# Fitting a nanobody to a DUF3145 domain-containing protein

A protein surface rich in proline, glycine and hydrophobic side chains offers a binder few charged groups to pair with. Recognition must instead rely on matching its shape without leaving buried polar atoms unsatisfied. The site examined here, on a DUF3145 domain-containing protein, posed this problem for a nanobody (VHH). All structures were computed, and every verdict on binding was a prediction drawn from a modelled interface, not a measurement.

Target sequence: MSTSELTSGVVYIHSAPGAVCPHVERAVADVLGTRCALRWTAQPAAPGQLRAEYVWSSAPGTGARLAAALLAWPILRFEITEDPSAGVDGERFSHVPDLGLWRGRTGANGDIVVGEDQLRTLVAECRDAESFRHRATELLGSSWDEALEPFRSSGEGPPVERLHSVG

Starting nanobody: QVQLQESGGGLVQAGGSLRLSCAASGTTSSINDNGWYRQAPGKERELVAGILDDGTTFYADSVKSRFTISRDNAKNTVYLQMNSLKPEDTAVYYCAASGTDPDYEEYWGQGTQVTVSS

Predicted structure:
């Protein structure tokens, strides 16, 4: 008999074509088991595309399920956070169309943490400083952060309400 | 104001091909993105394919590699080439268009029937 064990997080949709927005809403709602309507606003960093943020609370592991559902639309730029919970590390997911999906574990303060197995693998497999530096940078998600920063910092465009009428 | 008119639907045997066209008229300079949707009886309308202002395309998993969206800007026409058609592709197909500014609008055509017989 389980007690309620919940974590929380945020879905950040940094860019989505208007045509995909209802599918994003359905994917998020299906994973969370609830209806959700996201507040879409124009994304200045990608004219013609929209952004939204949605705070969620659900079981541990929900961040991974959200990321998997949103990957049905590789055109999306998105991030998902899941707070740490009892016995479960926090996670962060970042997706950029040209780079794919990055996944990292997070500590209580939100910093990316590297597992010892991941680091041992880099030490064992990399034959020079350049390859080590490259793989360490990928492990930390630096390329995703660089690609996403313009979308994070651009501010919000005006709200778009017509999306709720598309099936 | 933008008006969209689909054409090219019809009856085709499984494995066959059709090309749908969507001609846009009116203030077409306000259009940024185009898309094709379909709705089978008793089902929700679903996105099939889209094309962004910069020409980037995207597809639903169910039609990827079989359908191709394209746009001829000189003719203000968007196409959906449908190959290797299956009975489950049977639906009314709608074209849609959307813009980018604060007065962002979404326009729809009347739809064209595609029926794929086994």
């Amino acid at each position: 008999m389980s007690t309620s064990e919940l974590t929380s997080g945020v879905v950040y949709i940094h860019s989505a074509p208007g045509a995909v927005c209802p599918h994003v809403e359905r994917a998020v709602a299906d994973v969370l088991g609830t209806r959700c309507a996201l507040r879409w606003t124009a994304q200045p960093a990608a004219p013609g595309q929209l952004r939204a943020e949605y705070v969620w609370s659900s079981a541990p592991g929900t961040g991974a399920r959200l990321a998997a559902a949103l990957l049905a639309w590789p055109i999306l730029r998105f991030e998902i956070t899941e707070d740490p919970s009892a016995g479960v590390d926090g996670e962060r997911f970042s997706h950029v169309p040209d780079l794919g999906l990055w996944r990292g574990r997070t500590g209580a303060n939100g910093d990316i943490v590297v597992g010892e197995d991941q680091l041992r693998t880099l030490v064992a497999e990399c034959r020079d400083a350049e390859s080590f530096r490259h793989r360490a940078t990928e492990l930390l998600g630096s390329s995703w952060d660089e690609a996403l920063e313009p979308f994070r910092s651009s501010g919000e465009g005006p709200p778009v309400e017509r999306l709720h009428s598309v099936g | 104001q933008v008006q969209l008119q689909e054409s090219g639907g019809g009856l085709v045997q499984a494995g066959g091909s059709l090309r749908l066209s969507c001609a846009a008229s009116g203030t077409t300079s306000s259009i940024n993105d185009n898309g094709w949707y379909r709705q089978a009886p008793g089902k929700e309308r679903e996105l099939v394919a889209g094309i962004l202002d910069d020409g980037t395309t995207f597809y639903a998993d169910s039609v990827k590699s079989r359908f191709t969206i394209s746009r001829d800007n000189a003719k203000n026409t968007v196409y959906l080439q449908m190959n290797s058609l299956k009975p489950e592709d049977t639906a009314v197909y709608y074209c849609a268009a959307s813009g980018t500014d604060p007065d962002y609008e979404e326009y729809w055509g009347q739809g064209t029937q595609v029926t794929v017989s086994s």

Residues were numbered sequentially along each chain, not by an antibody scheme. In the starting model, the binder's framework residue L47 lay against target A19, H23 and W73, while CDR2 covered target P17, A19, V20 and I75. Each trial mutated the current lead, initially this nanobody, and was compared with it.

## CDR2 and the CDR3 loop

Trial 1 made L52->V in CDR2, where the leucine rested on target P17. For this variant, the interface was predicted to bind far worse. No reliable pose emerged, so the shorter side chain may have left too little contact in this particular background.

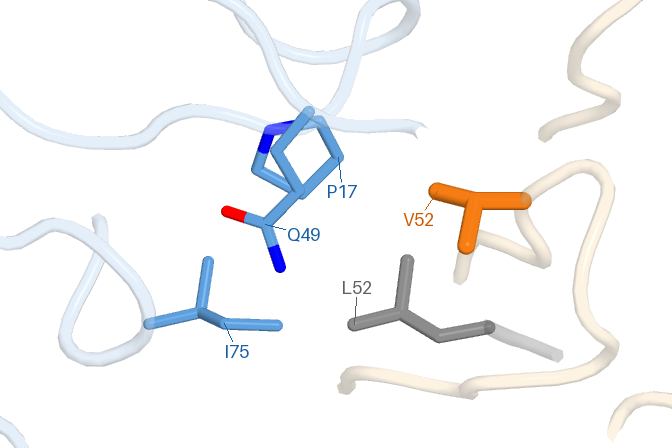
L52->V near target P17, Q49 and I75, with the old side chain gray, the new one orange and target residues blue. Each close-up shows one of several predicted models, with close polar atoms joined by dashes; the description keeps to bonds found in a majority of the models.

Trial 2 made E106->V at a CDR3 position with no persistent target contact. Next to the current lead, the variant was predicted to bind far worse. Its placement was uncertain, and the contacts did not explain the loss.

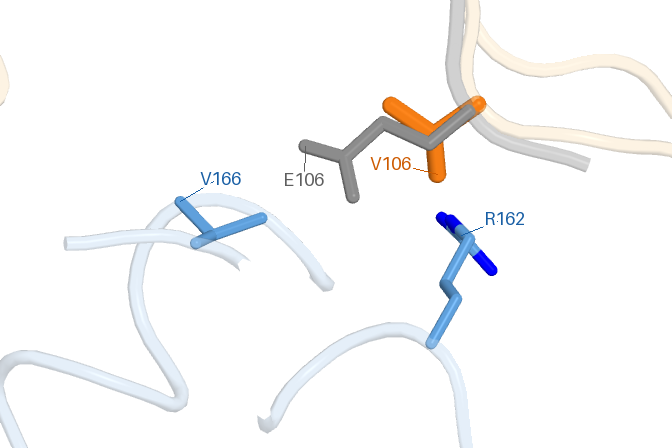
E106->V overlaid on the earlier pose, near target R162 and V166.

Trial 3 combined Y59->S/S98->V/E106->D. Y59 in CDR2 only grazed target W73, and neither CDR3 residue held a steady contact. These mutations made for a better predicted binder, which became the current lead. S59 brushed target W73 and P74, while V98 and D106 remained unengaged. The pose shifted, bringing binder L52 against target Q49 and binder A60 against target W73, and adding a hydrogen bond between the backbones of binder D61 and target A72. Binder F58 lost target A19. The gain plausibly came from this reseating, though no single mutation could be credited.

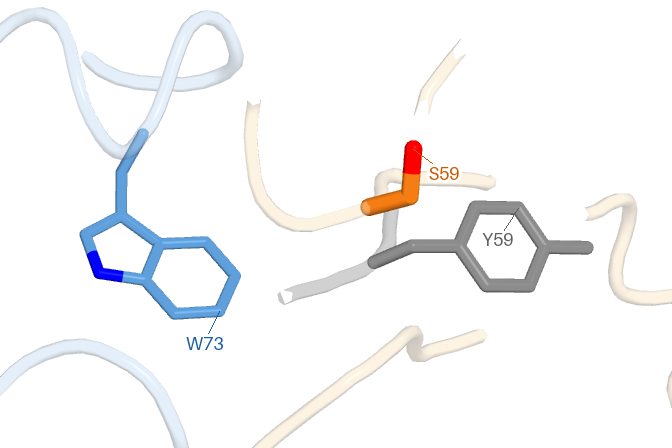
Y59->S beside target W73.

Trial 4 introduced L52->F/F58->Q/G99->S. L52 touched target P17 and Q49, F58 lay among target P17, V20, W73 and I75, and G99 had no lasting partner. The modelled interface bound far worse, and no dependable pose was found. Placing a polar amide in the phenylalanine's hydrophobic surroundings was a likely cause, although the bulkier residue at 52 could have contributed.

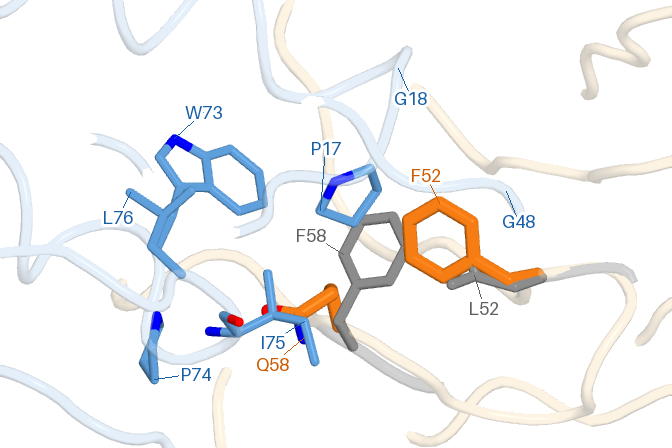
F58->Q and L52->F overlaid on the earlier pose, near target P17, W73 and I75.

Trial 5 tested L52->I/T56->S/G99->D. Besides the leucine on target P17 and Q49, this replaced a threonine that skimmed target I75 and the unengaged glycine. Relative to the current lead, predicted binding was much weaker, with no settled orientation. Altered branching at 52 or a new charge in CDR3 might have been responsible, but the effects could not be separated.

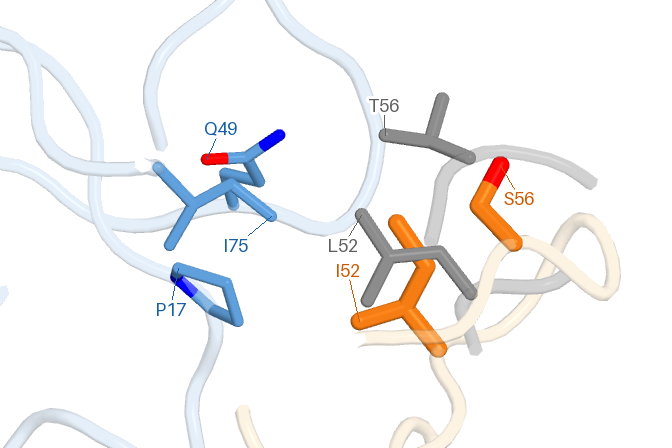
L52->I and T56->S near target P17, Q49 and I75.

Trial 6 made L52->I/F58->E/G99->Y, again replacing the CDR2 pair that shared target P17, along with the glycine. The combination made for a far worse predicted binder that could not be placed reliably. A carboxylate is costly to remove from water, and target V20, W73 and I75 probably offered it little compensation.

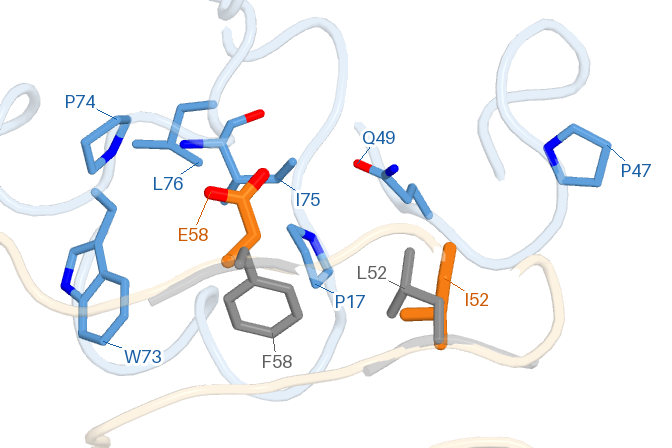
F58->E and L52->I overlaid on the earlier pose, near target P17, W73 and I75.

## CDR1 and the start of a target helix

Trial 7 paired D33->E/V98->R. D33 in CDR1 made only glancing contact with target G48, and V98 had no steady partner. The variant's interface was predicted to bind better, and it became the current lead. E33 lay against target P17 and G18 and hydrogen-bonded to the backbone of G18 and A19, while R98 also met G18. As the pose moved, binder F58 regained target A19, binder F58 and A60 left target W73, and binder L47 left target V20.

Target G18 and A19 begin a helix, and the unpaired backbone NH groups at a helix start are natural partners for a carboxylate. Glutamate's extra methylene may have brought them within reach, although this trial could not separate its effect from the arginine's.

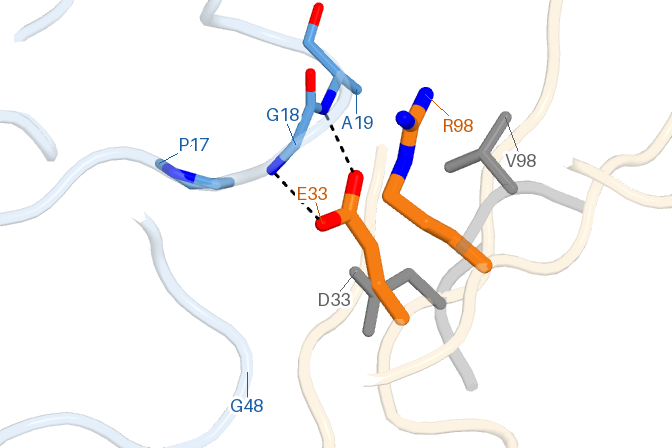
D33->E and V98->R near target P17, G18, A19 and G48.

Trial 8 made N32->Q/E33->Q/R98->Y. N32 touched target G48 and hydrogen-bonded to its backbone, E33 engaged the helix start, and R98 rested on target G18. Compared with the current lead, the variant was predicted to bind far worse, and its pose was unresolved. Glutamine keeps glutamate's length but lacks its charge, which may have weakened the hold on the helix; the other mutations also replaced contacting residues.

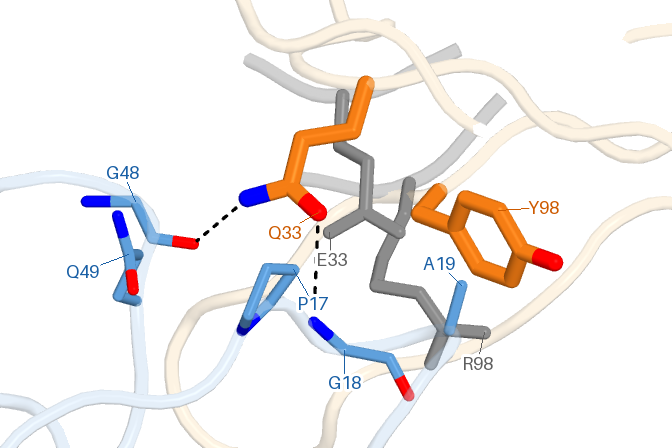
E33->Q and R98->Y near target P17, G18, A19 and G48.

## CDR2 around target P17 and I75

Trial 9 made T56->S alone, at the residue that lightly touched target I75. This made for a better predicted binder and was carried forward. Serine still only grazed I75, but the pose shifted and binder L52 gained contact with that isoleucine. Removing a methyl group may have let CDR2 settle more snugly. The result also suggested that serine was not itself the problem in trial 5.

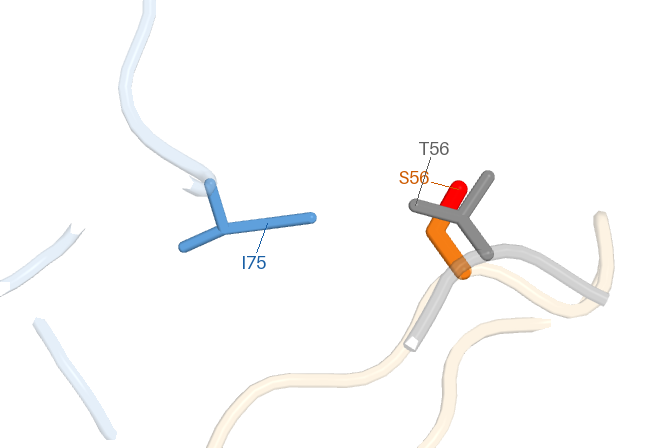
T56->S beside target I75.

Trial 10 introduced L52->R/F58->S. L52 now touched target P17, Q49 and I75, and F58 covered target P17, A19, V20 and I75. The interface was expected to bind far worse, and modelling gave no trustworthy arrangement. A long cation and a small hydroxyl side chain were probably poor substitutes on this largely nonpolar patch.

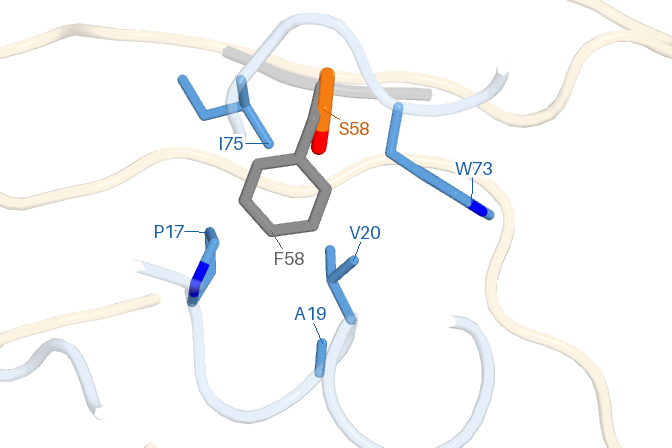
F58->S overlaid on the earlier pose, near target P17, A19, V20, W73 and I75.

Trial 11 combined L52->V/S59->Y/G99->S. The leucine had the same partners, S59 brushed target W73, and G99 remained unengaged. Next to the current lead, this variant was predicted to bind better, and it took over as lead. V52 kept target P17 and I75 but released Q49, the restored Y59 grazed W73, and S99 made no steady contact. In the shifted pose, binder S56 closed onto target I75 and binder Y104 gained target G48 and V160, while binder R98 and T100 left target G18 and G48, respectively.

The valine that had fared badly in trial 1 was thus accommodated here. Its fit apparently depended on the rest of the binder, perhaps because E33 now secured the neighbouring helix, though credit for the gain could not be divided among the mutations.

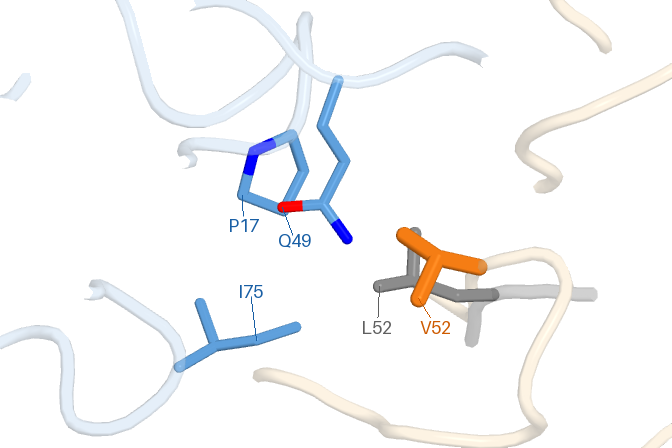
L52->V near target P17, Q49 and I75.

## CDR3, CDR1 and the flanking contacts

Trial 12 made R98->T/D106->Q. R98 by then hydrogen-bonded to the backbone of target R162 and lay against target L163, whereas D106 had no persistent contact. Predicted binding was essentially unchanged, and the current lead was kept. T98 had no steady partner, and Q106 only skimmed target L163. The arginine's contacts therefore seemed dispensable, possibly because the target's C-terminal loop was a peripheral part of the site.

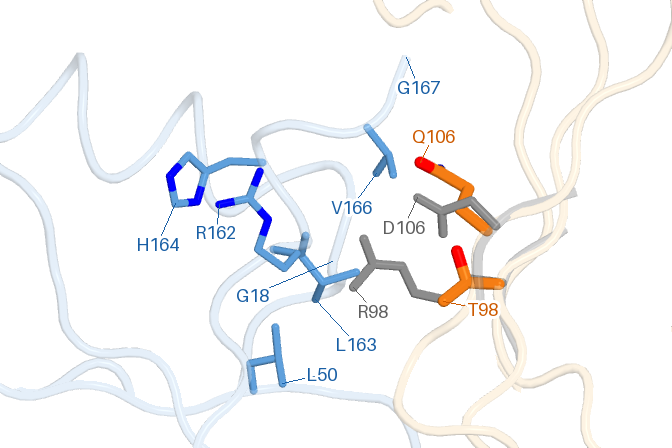
R98->T and D106->Q near target R162, L163 and H164.

Trial 13 made the single reversion E33->D, at the residue touching target P17 and bonded to the backbone of G18 and A19. The modelled interface bound far worse. Aspartate only brushed these residues and formed no such hydrogen bonds. Binder V52 and S56 also lost target I75, and binder Y104 lost target V160. Since the charge was unchanged, reach was the likely difference, and this anchor appeared to hold both CDR2 and CDR3 in position.

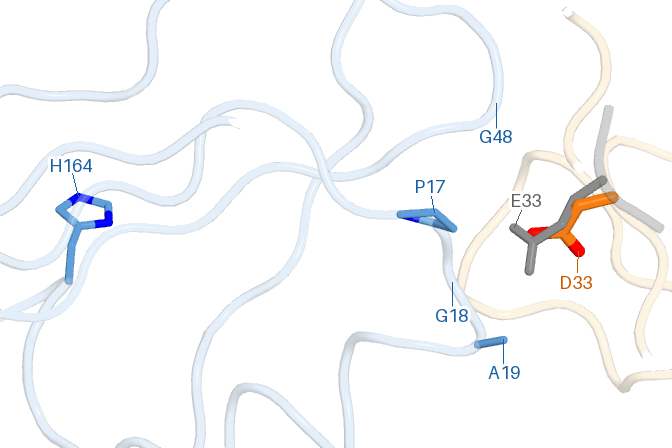
E33->D near target P17, G18 and A19.

Trial 14 tested N32->D/V52->F/R98->L. N32 rested on target G48, V52 on target P17 and I75, and R98 on the C-terminal loop. Against the current lead, the variant was predicted to bind much more weakly, with no credible pose. Phenylalanine may have crowded the space by P17, or a second carboxylate beside E33 may have been unfavorable.

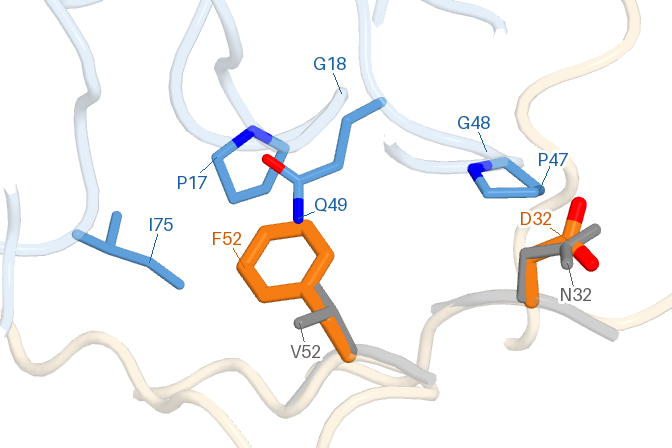
V52->F and N32->D overlaid on the earlier pose, near target P17, G48 and I75.

Trial 15 made Y104->W in CDR3, where the tyrosine covered target G48, L50 and V160. This made for a predicted binder of about the same strength, and it was not adopted. Tryptophan kept those contacts and added target A42, suggesting that the patch had room for a larger ring but gave little reward for it.

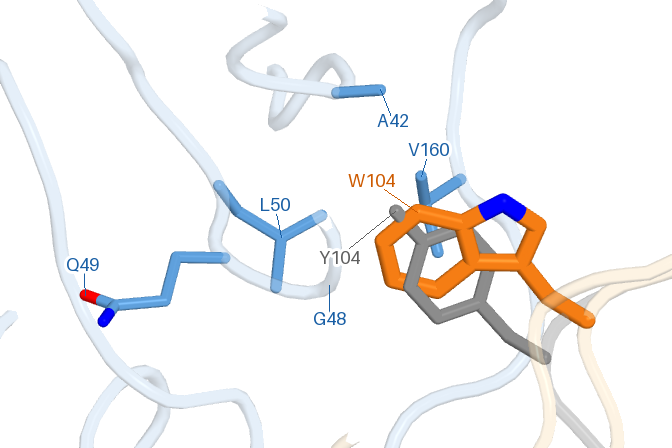
Y104->W near target A42, G48, L50 and V160.

Trial 16 introduced N32->K/E33->Q/D103->Q. N32 touched target G48, E33 held the helix start, and D103 had no regular partner. For this variant, the interface was predicted to bind far worse, and its position remained undefined. As in trial 8, loss of the carboxylate at 33 was a plausible cause, here compounded by an adjacent positive charge.

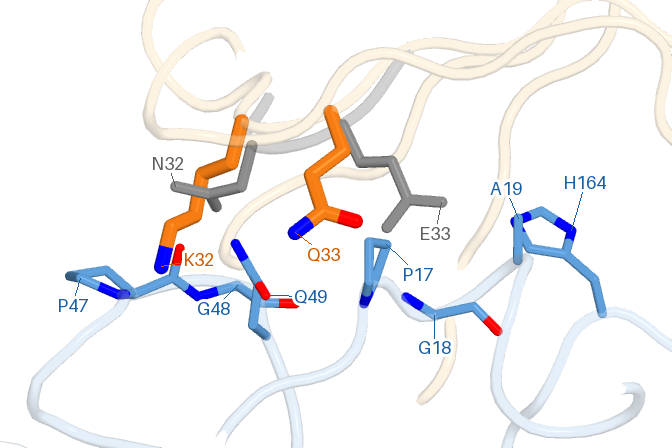
E33->Q and N32->K overlaid on the earlier pose, near target G18, A19 and G48.

Trial 17 paired S56->F/R98->Y. S56 sat against target I75, and R98 engaged target R162 and L163. Relative to the current lead, computed binding was far weaker, and no convincing pose was obtained. Because threonine at 98 had been tolerated, the added aromatic bulk at one or both positions seemed a likelier cause than loss of the arginine.

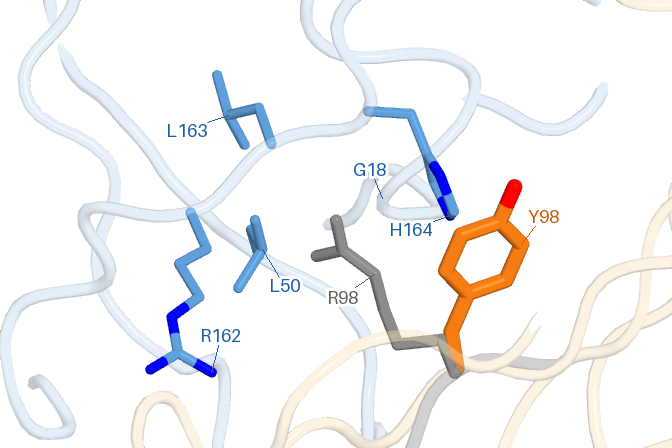
R98->Y overlaid on the earlier pose, near target G18, R162 and L163.

Trial 18 combined T28->I/Y104->F/D106->T. Only Y104 had steady contacts, with target G48, L50 and V160. The mutations left predicted binding about the same, and the current lead stayed. F104 retained those partners and added target A42, binder R98 regained target G18, and I28 and T106 remained unengaged. The tyrosine hydroxyl therefore appeared unnecessary.

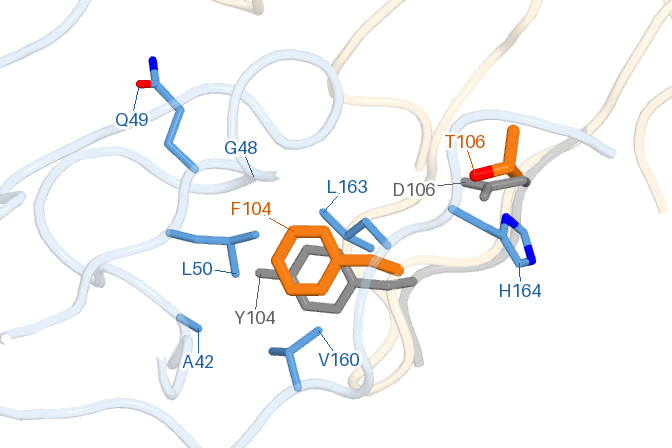
Y104->F and D106->T near target A42, G48, L50 and V160.

## What the site asked of a binder

The best design was the variant from trial 11, which differed from the start by D33->E/L52->V/T56->S/S98->R/G99->S/E106->D. It was predicted to bind far better than the starting nanobody, through a confidently modelled interface.

Final nanobody: QVQLQESGGGLVQAGGSLRLSCAASGTTSSINENGWYRQAPGKERELVAGIVDDGSTFYADSVKSRFTISRDNAKNTVYLQMNSLKPEDTAVYYCAARSTDPDYEDYWGQGTQVTVSS

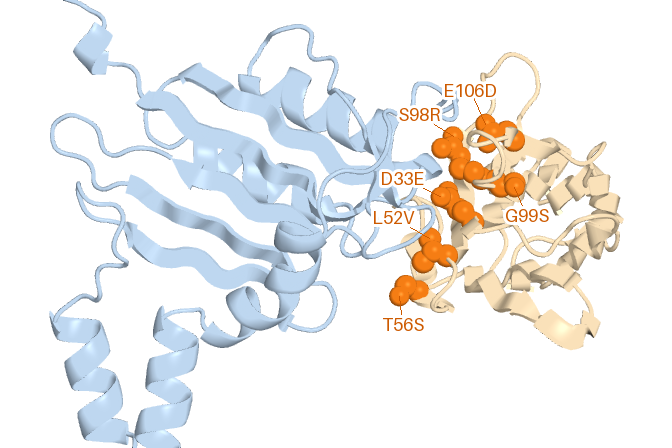
The final complex, with the target pale blue, the binder pale orange and side chains differing from the start as orange spheres.

The predictions favored glutamate at binder position 33, long enough to reach the backbone of target G18 and A19. Beside it, they favored a hydrophobic CDR2 surface: F58 across target P17, A19, V20, W73 and I75, and a modest aliphatic residue at 52 on P17 and I75, with valine suiting only the later background. Serine was preferred to threonine at 56. At 104, tyrosine, tryptophan and phenylalanine all appeared to suit target G48, L50 and V160. Binder N32 on target G48, L47 on target A19 and W73, and R45 on target V166 completed the interface, although their individual importance was not tested. R98 appeared replaceable, and position 106 accepted several polar residues.

The clearest change to avoid was shortening E33. Predicted binding also fell sharply in every variant that neutralized E33, replaced N32, made 58 polar, put phenylalanine or arginine at 52, or put an aromatic ring at 56 or 98, although those warnings all came from combined mutations.